# Fitting a minibinder to a Tol-Pal-associated thioesterase

The site on our target, the Tol-Pal system-associated acyl-CoA thioesterase from Alphaproteobacteria, poses a mixed chemical problem. Its strands, helices and loops set greasy side chains among charged ones and polar backbone groups. A binder has to cover the greasy parts while compensating any polar group that it cuts off from water.

Target sequence: MSDGVHRLPVRVYYEDTDAAGIVYHTAYLRFAERGRTEFLRVCGFDHRSLCAQAGGNFVVRNMEIDFASAAHLDDELVVETRIVSVAGASARMEQVVKRDDERIAGLDVRLAFLTPLGRPARLPAEVRQVFLEQAFLEQQ

Starting minibinder, 89 residues: MENYDIVEFVMKNGGTIILRKDKDEEAFKEAVEDFIDLFKEYGVPSEIIFKDKNGDVVDEAPLEVDEEHKKNQPEFEKFFGEFVSDDNQ

Modelled complex:
Amino acid sequence: MSDGVHRLPVRVYYEDTDAAGIVYHTAYLRFAERGRTEFLRVCGFDHRSLCAQAGGNFVVRNMEIDFASAAHLDDELVVETRIVSVAGASARMEQVVKRDDERIAGLDVRLAFLTPLGRPARLPAEVRQVFLEQAFLEQQ
Amino acid sequence: MENYDIVEFVMKNGGTIILRKDKDEEAFKEAVEDFIDLFKEYGVPSEIIFKDKNGDVVDEAPLEVDEEHKKNQPEFEKFFGEFVSDDNQ
């Protein structure tokens, strides 16, 4: 992601839709979660290794969602994910679900890093460094 | 008739999910109902706050859940992980 934006292609499957072929609003949560997970992977991290090596995992603390348009069975969507800001124990991501150039849904997600006992913890230094680098690239 | 553009689900542990209307009123109302059903299915009680386009509160209602469904809360993490709020610190 040379511009600080990760793009995940997602095909809408039957399991994602109601009887009329319209994507369930809650399915966008799954699409967005996959986008965030893949963003981490291209940054060099995954949830299992962060747990094993850095002693924690990311969770969603807050999520804001807007629904601009409907998506349908067989649509090819793209989940765009970018870092907006990074703090000591949290990060903010913006995500957009698109069909071609059409905005389908938008998300503003605040993540926190937790220890295995569920307590807030500071972001590992290597994670924060990569996130700051990606935020800088997005601004250019 | 009372109009609202924002619906917030505030969970007892302080986590929030905020739904915002864009252009499609019917899609927004369906999304609100879908999320109500989601919370009920996973037994996650919350306070629902309805706000107008300016963010002013126009209505509030509790979202009550069946005690039996609370066993489903671990599956709720499939959507966005466990919310953690600690104002006891």
């Amino acid at each position: 992601m040379s511009d600080g934006v990760h793009r995940l292609p997602v095909r809408v499957y039957y399991e994602d839709t109601d009887a009329a072929g319209i994507v369930y609003h809650t399915a966008y949560l799954r699409f967005a979660e996959r986008g965030r997970t893949e963003f981490l992977r291209v940054c060099g991290f995954d949830h299992r290794s962060l747990c094993a090596q850095a002693g924690g995992n990311f969770v969603v603390r807050n999520m804001e969602i807007d629904f601009a348009s409907a998506a349908h069975l067989d649509d090819e969507l793209v989940v765009e994910t970018r870092i907006v800001s990074v703090a000591g124990a949290s990060a903010r991501m913006e995500q957009v679900v698109k069909r071609d150039d059409e905005r389908i849904a938008g998300l503003d997600v605040r993540l926190a890093f937790l220890t295995p006992l569920g307590r807030p913890a500071r972001l590992p230094a290597e994670v924060r460094q990569v996130f700051l680098e990606q935020a800088f690239l997005e601004q250019q | 008739m009372e109009n609202y553009d924002i619906v917030e689900f505030v969970m007892k542990n302080g986590g929030t999910i905020i739904l915002r209307k864009d252009k499609d009123e019917e899609a927004f109302k369906e999304a609100v109902e879908d999320f109500i059903d989601l919370f009920k299915e996973y037994g996650v009680p919350s306070e629902i706050i309805f706000k107008d386009k300016n963010g002013d509160v126009v209505d509030e209602a509790p979202l009550e859940v069946d005690e039996e469904h609370k066993k489903n809360q671990p599956e709720f993490e499939k959507f966005f992980g466990e919310f953690v709020s600690d104002d006891n610190q």

All structures and binding effects here are computed predictions, not measurements. Each variant is made from the best design so far and compared with it.

1. F80Q replaces a phenylalanine in the binder's second helix that rests against target L29, V60 and M63. The mutation is predicted to make binding far worse. No reliable bound arrangement emerges, so new contacts cannot be assigned, but a polar amide is probably a poor substitute for a ring on this greasy patch. F80 stays.

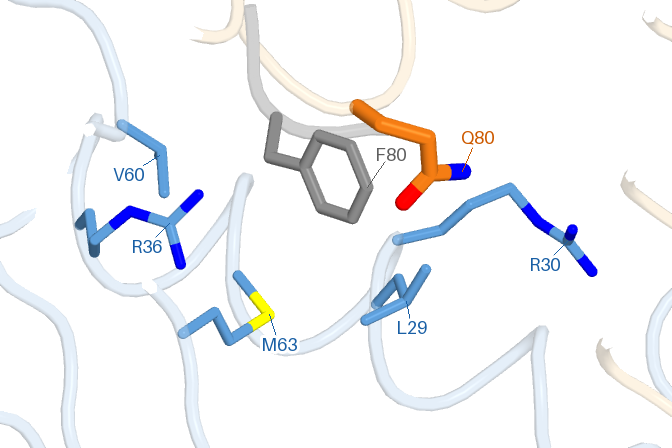
F80Q with target L29, R30, R36, V60 and M63, showing the old side chain in gray, the new one in orange and target residues in blue. Only one of the repeated predictions is pictured each time, with dashes for its possible hydrogen bonds; the text counts only contacts that most of the models share.

2. F35W enlarges a ring in the binder's first helix that touches target H25, T26, L29, I65 and F67. Predicted binding is impaired. Tryptophan hydrogen-bonds to H25 but packs against only H25 and L29, and binder L38 loses target T26. The larger ring seems to fit less well, so F35 stays.

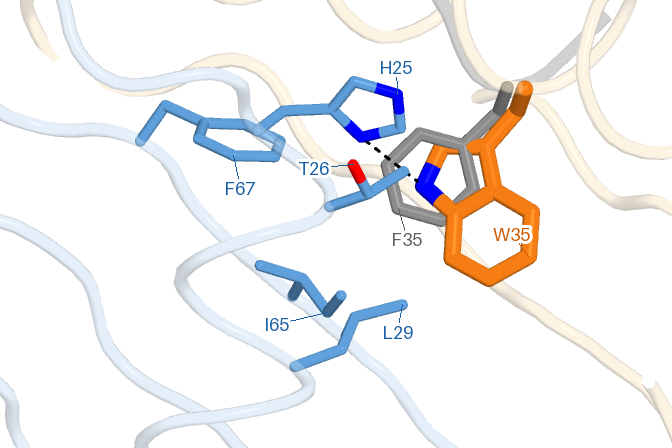
F35W with target H25, T26, L29, I65 and F67.

3. D24E lengthens an acidic binder loop residue that has no consistent contact with the target. The computed verdict on binding is steady. Glutamate finds no lasting partner either, which likely explains the result, and is not kept.

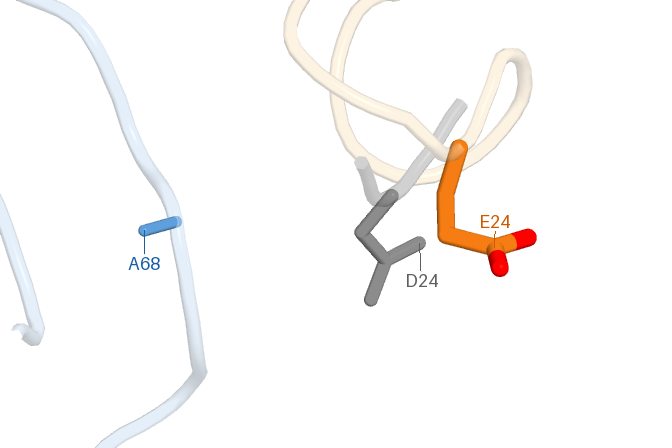
D24E with target A68.

4. E30T alters a position in the binder's first helix that only grazes target H25. Computationally, this variant binds comparably to the best design so far. Threonine settles against H25, apparently adding too little to matter, and E30 remains.

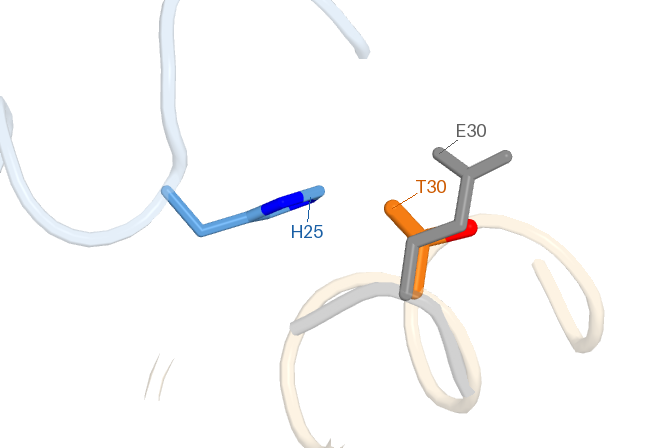
E30T with target H25.

5. L19D puts a charge on the binder's second strand, where leucine touches target I65. The change is predicted to weaken binding. The binder sits differently, with the aspartate forming a salt bridge to target R122. Burying a charge beside isoleucine would be costly, which may explain the move. L19 stays.

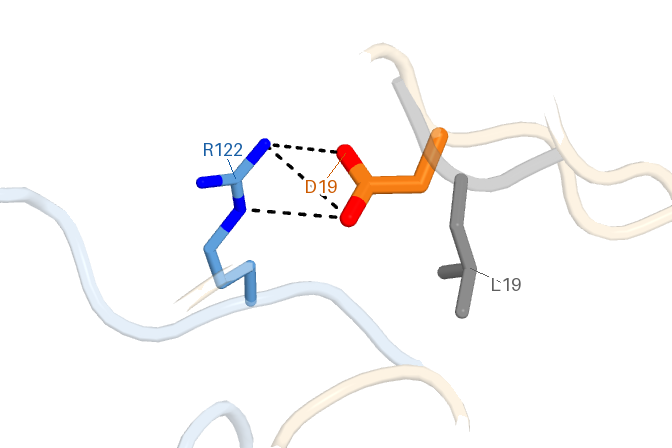
L19D with target R122, the old binder overlaid on the new pose.

6. E82F swaps an acid for an aromatic ring at a binder loop position that just brushes target V59 and V60. Predicted binding is greatly improved. F82 lies against target V60 and M63, binder F83 gains target L114 and G118, and binder F80 gains a backbone hydrogen bond to target R36. Covering nonpolar surface with a ring probably outweighs the loss of target I65 by binder L19 and F35. E82F is carried forward.

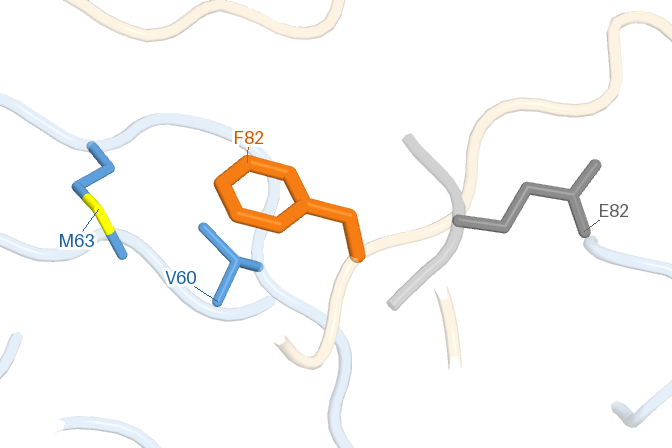
E82F with target V60 and M63.

7. F80R changes a binder ring that, in this new background, touches target L29 and R30, alongside the backbone hydrogen bond to R36. The computed verdict is much worse binding. Arginine makes no stable contact, and although binder F82 picks up target L29, F83 loses target G118. As with glutamine, the likely cost is lost hydrophobic packing, perhaps compounded by repulsion from target R30. F80 stays.

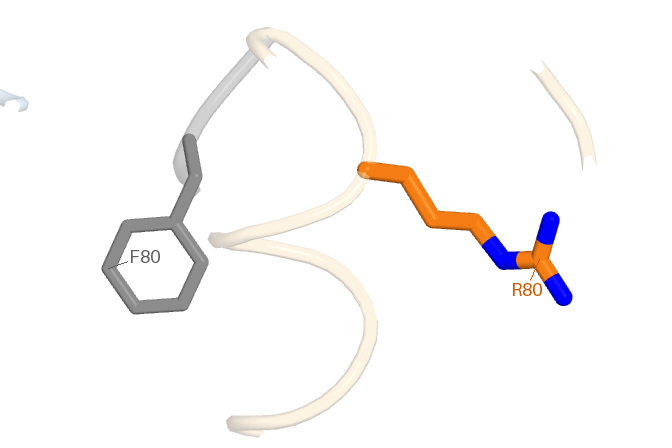
F80R, with the old binder overlaid on the new pose.

8. G81V adds a side chain to a binder loop glycine whose backbone hydrogen-bonds to that of target V60. In the prediction, it binds unfavorably compared with the best design so far. Valine keeps that bond and touches target E33, and binder L19 and F35 regain target I65, but F80 loses its bond to target R36. Branching so near the backbone may strain the loop. G81 stays.

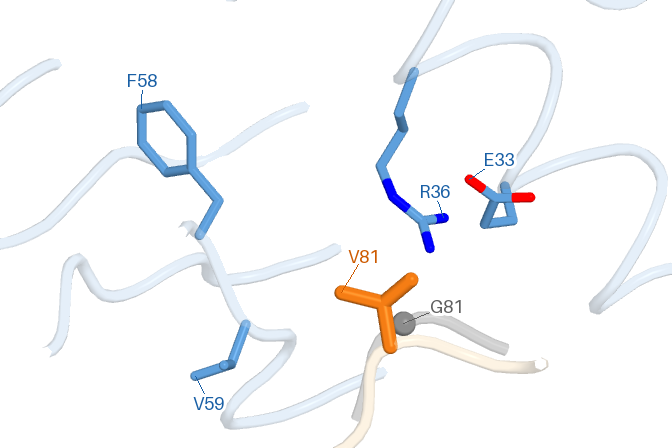
G81V with target E33, R36, F58 and V59.

9. I17L reshapes a side chain on the binder's second strand that scarcely reaches target M63. The mutation makes no appreciable difference to predicted binding. Leucine makes fuller contact with M63, but these similar greasy residues seem interchangeable here. I17 remains.

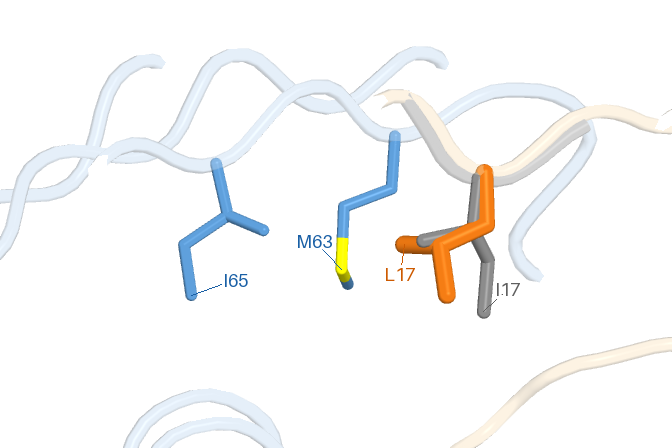
I17L with target M63 and I65.

10. D87W places a large ring near the binder's C-terminus, at a loop position with no regular target partner. Modelled binding is essentially unchanged. Tryptophan reaches target R61, L114 and P120, yet the contacts do not explain why this brings no gain. D87 remains.

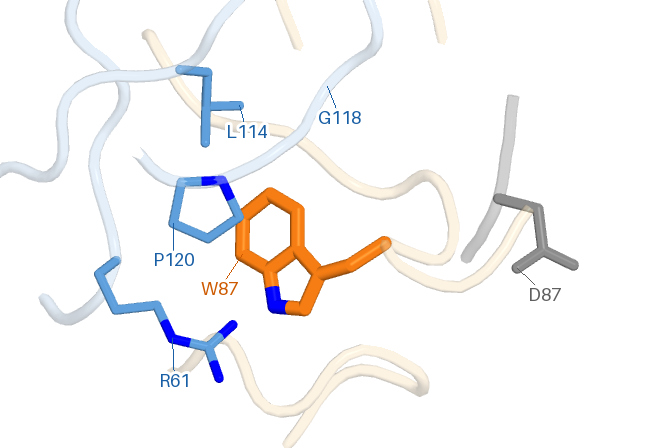
D87W with target R61, L114, G118 and P120, the old binder overlaid on the new pose.

11. G81W gives the largest side chain to the binder glycine that pairs with the backbone of target V60. Predicted binding holds steady. The pairing survives, and tryptophan hydrogen-bonds to target E33 while touching E33, R36, T37, L40, H47, F58 and L111. Size alone therefore seems not to be valine's problem, though the cost of accommodating this ring may cancel its contacts. G81 remains.

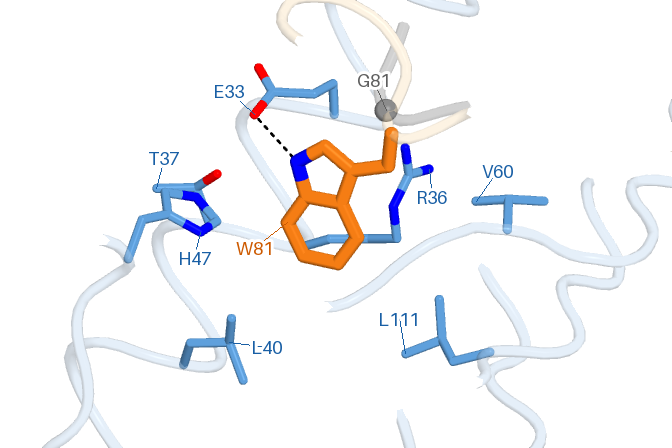
G81W with target E33, R36, T37, L40, H47, V60 and L111.

12. A27Y enlarges an alanine in the binder's first helix that now only skims target H25. Computationally, it binds favorably compared with the best design so far. Tyrosine lies against target H25, F67, S69 and A70, with a backbone hydrogen bond to H25 and a hydrogen bond to the backbone of S69. Binder R20 also gains packing against target E64. A ring with a polar tip plausibly suits this partly greasy, partly polar surface. A27Y is carried forward with E82F.

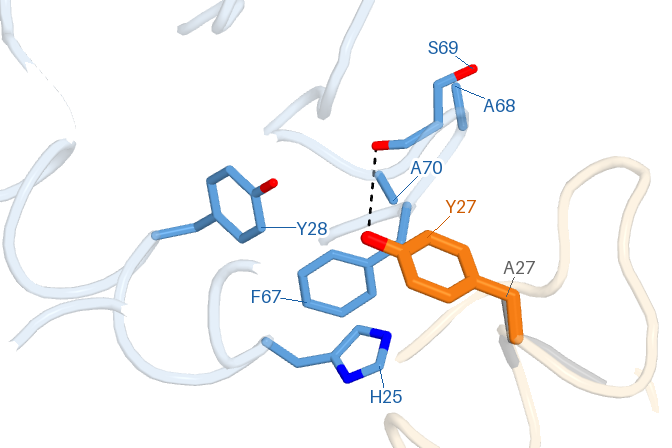
A27Y with target H25, Y28, F67, A68, S69 and A70.

13. A31M lengthens the binder alanine one helical turn along, which nestles against target H25 and F67. The mutation is expected to make binding worse. Methionine touches the same pair, and binder L19 and F35 regain target I65, but Y27 loses its backbone hydrogen bond to target H25. The extra bulk may nudge the helix out of place. A31 stays.

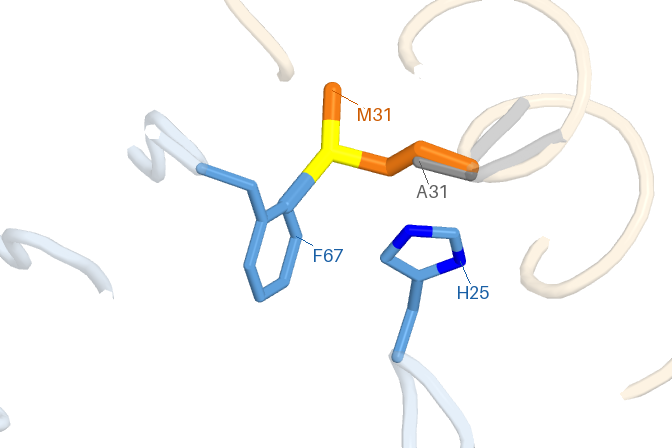
A31M with target H25 and F67.

14. R20G removes a side chain on the binder's second strand that lies along target E64 and forms a salt bridge with it. Predicted binding is about the same. Glycine loses both interactions but preserves the backbone hydrogen bonding to target I65, suggesting that the salt bridge contributes little overall. R20 remains.

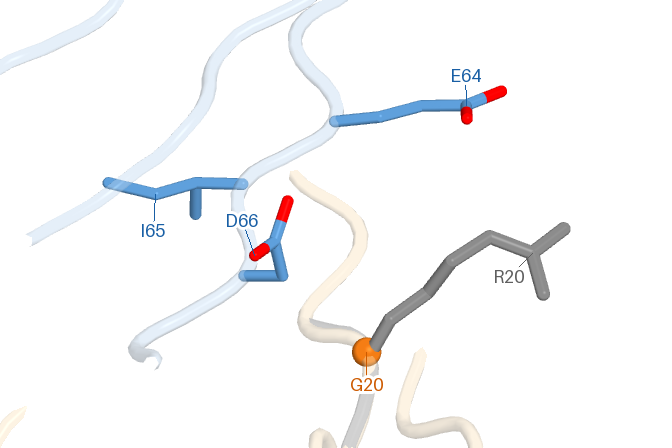
R20G with target E64, I65 and D66.

15. D34G strips the binder's first helix of an aspartate that touches and hydrogen-bonds to target H25. The computed verdict is no real change in binding. Glycine merely grazes target T26. The lost hydrogen bond may be worth little more than the bonds both partners can make with water. D34 remains.

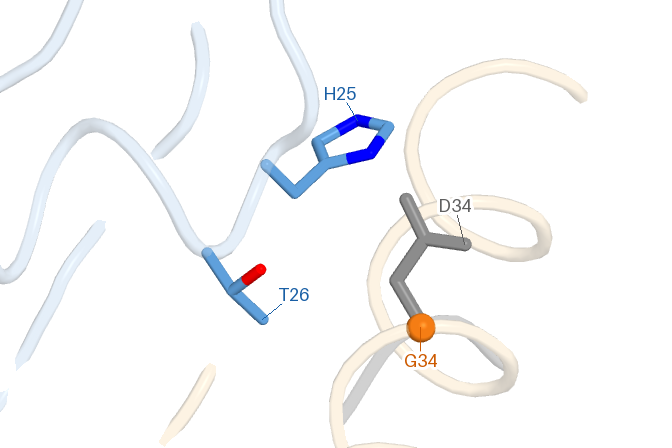
D34G with target H25 and T26.

16. F80Y adds a hydroxyl to the binder ring lying against target L29 and R30. The variant is predicted to bind comparably to the best design so far. Tyrosine retains that packing and the backbone bond to target R36, and adds a hydrogen bond to R30. Set beside glutamine and arginine, this suggests that the ring is what counts. F80 remains.

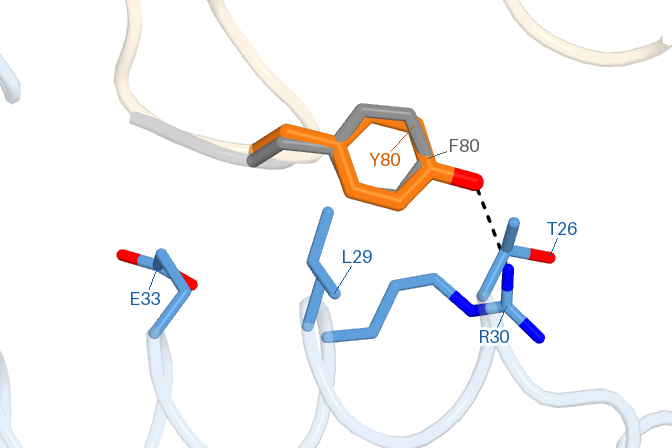
F80Y with target T26, L29, R30 and E33.

17. R20K substitutes another positive residue for the binder arginine paired with target E64. This leaves modelled binding much as it is. Lysine keeps the salt bridge and the backbone pairing with target I65. Binder L19 and F35 regain I65, while Y27 loses its bond to target S69. As glycine also suggests, this side chain seems to matter little, and R20 remains.

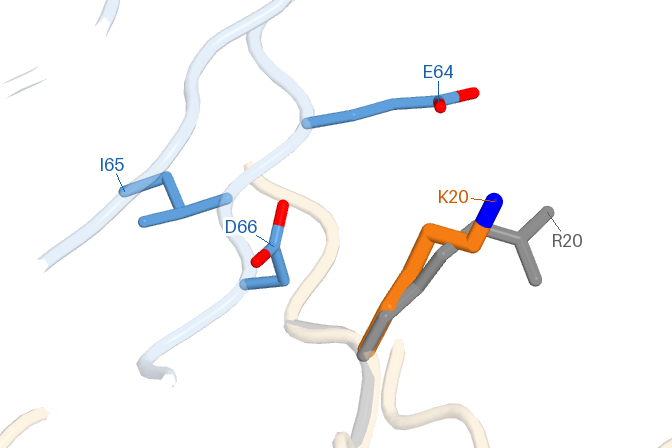
R20K with target E64, I65 and D66.

The best design overall carries A27Y and E82F. It is predicted to bind far better than the start, with a confidently modelled interface.

Final sequence: MENYDIVEFVMKNGGTIILRKDKDEEYFKEAVEDFIDLFKEYGVPSEIIFKDKNGDVVDEAPLEVDEEHKKNQPEFEKFFGFFVSDDNQ

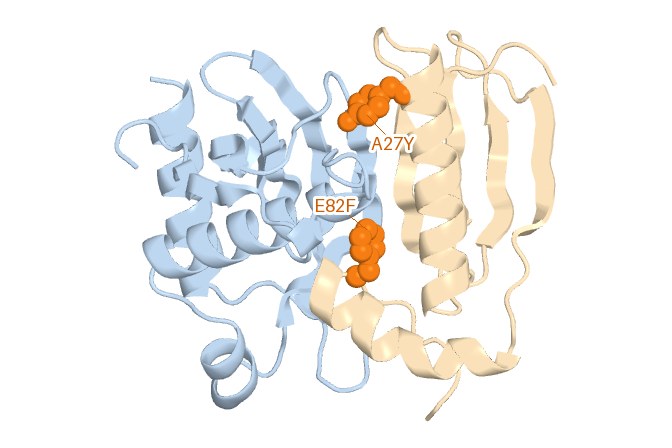
The final complex, with the target in pale blue, the binder in pale orange and the A27Y and E82F side chains as orange spheres.

So what does this target want? The predictions favor backbone pairing flanked by aromatic packing. Binder T16, I18 and R20 hydrogen-bond to the backbone of target R61, M63 and I65, and binder G81 pairs with target V60. On one flank, the favored binder has phenylalanine or tyrosine at 80 against target L29 and R30, and phenylalanine at 82 over target V60 and M63, with its F83 reaching target L114. On the other, it has tyrosine at 27, a small alanine at 31 and phenylalanine at 35 around target H25 and F67.

The predictions disfavor glutamine or arginine at binder position 80, aspartate at 19, added bulk at 31 or 35, and valine at 81. They are largely indifferent to losing the polar side chains at 20 and 34, and to the extra contacts of tryptophan at 81 or 87. What they reward is a ring that fits its patch while leaving the backbone pairing intact.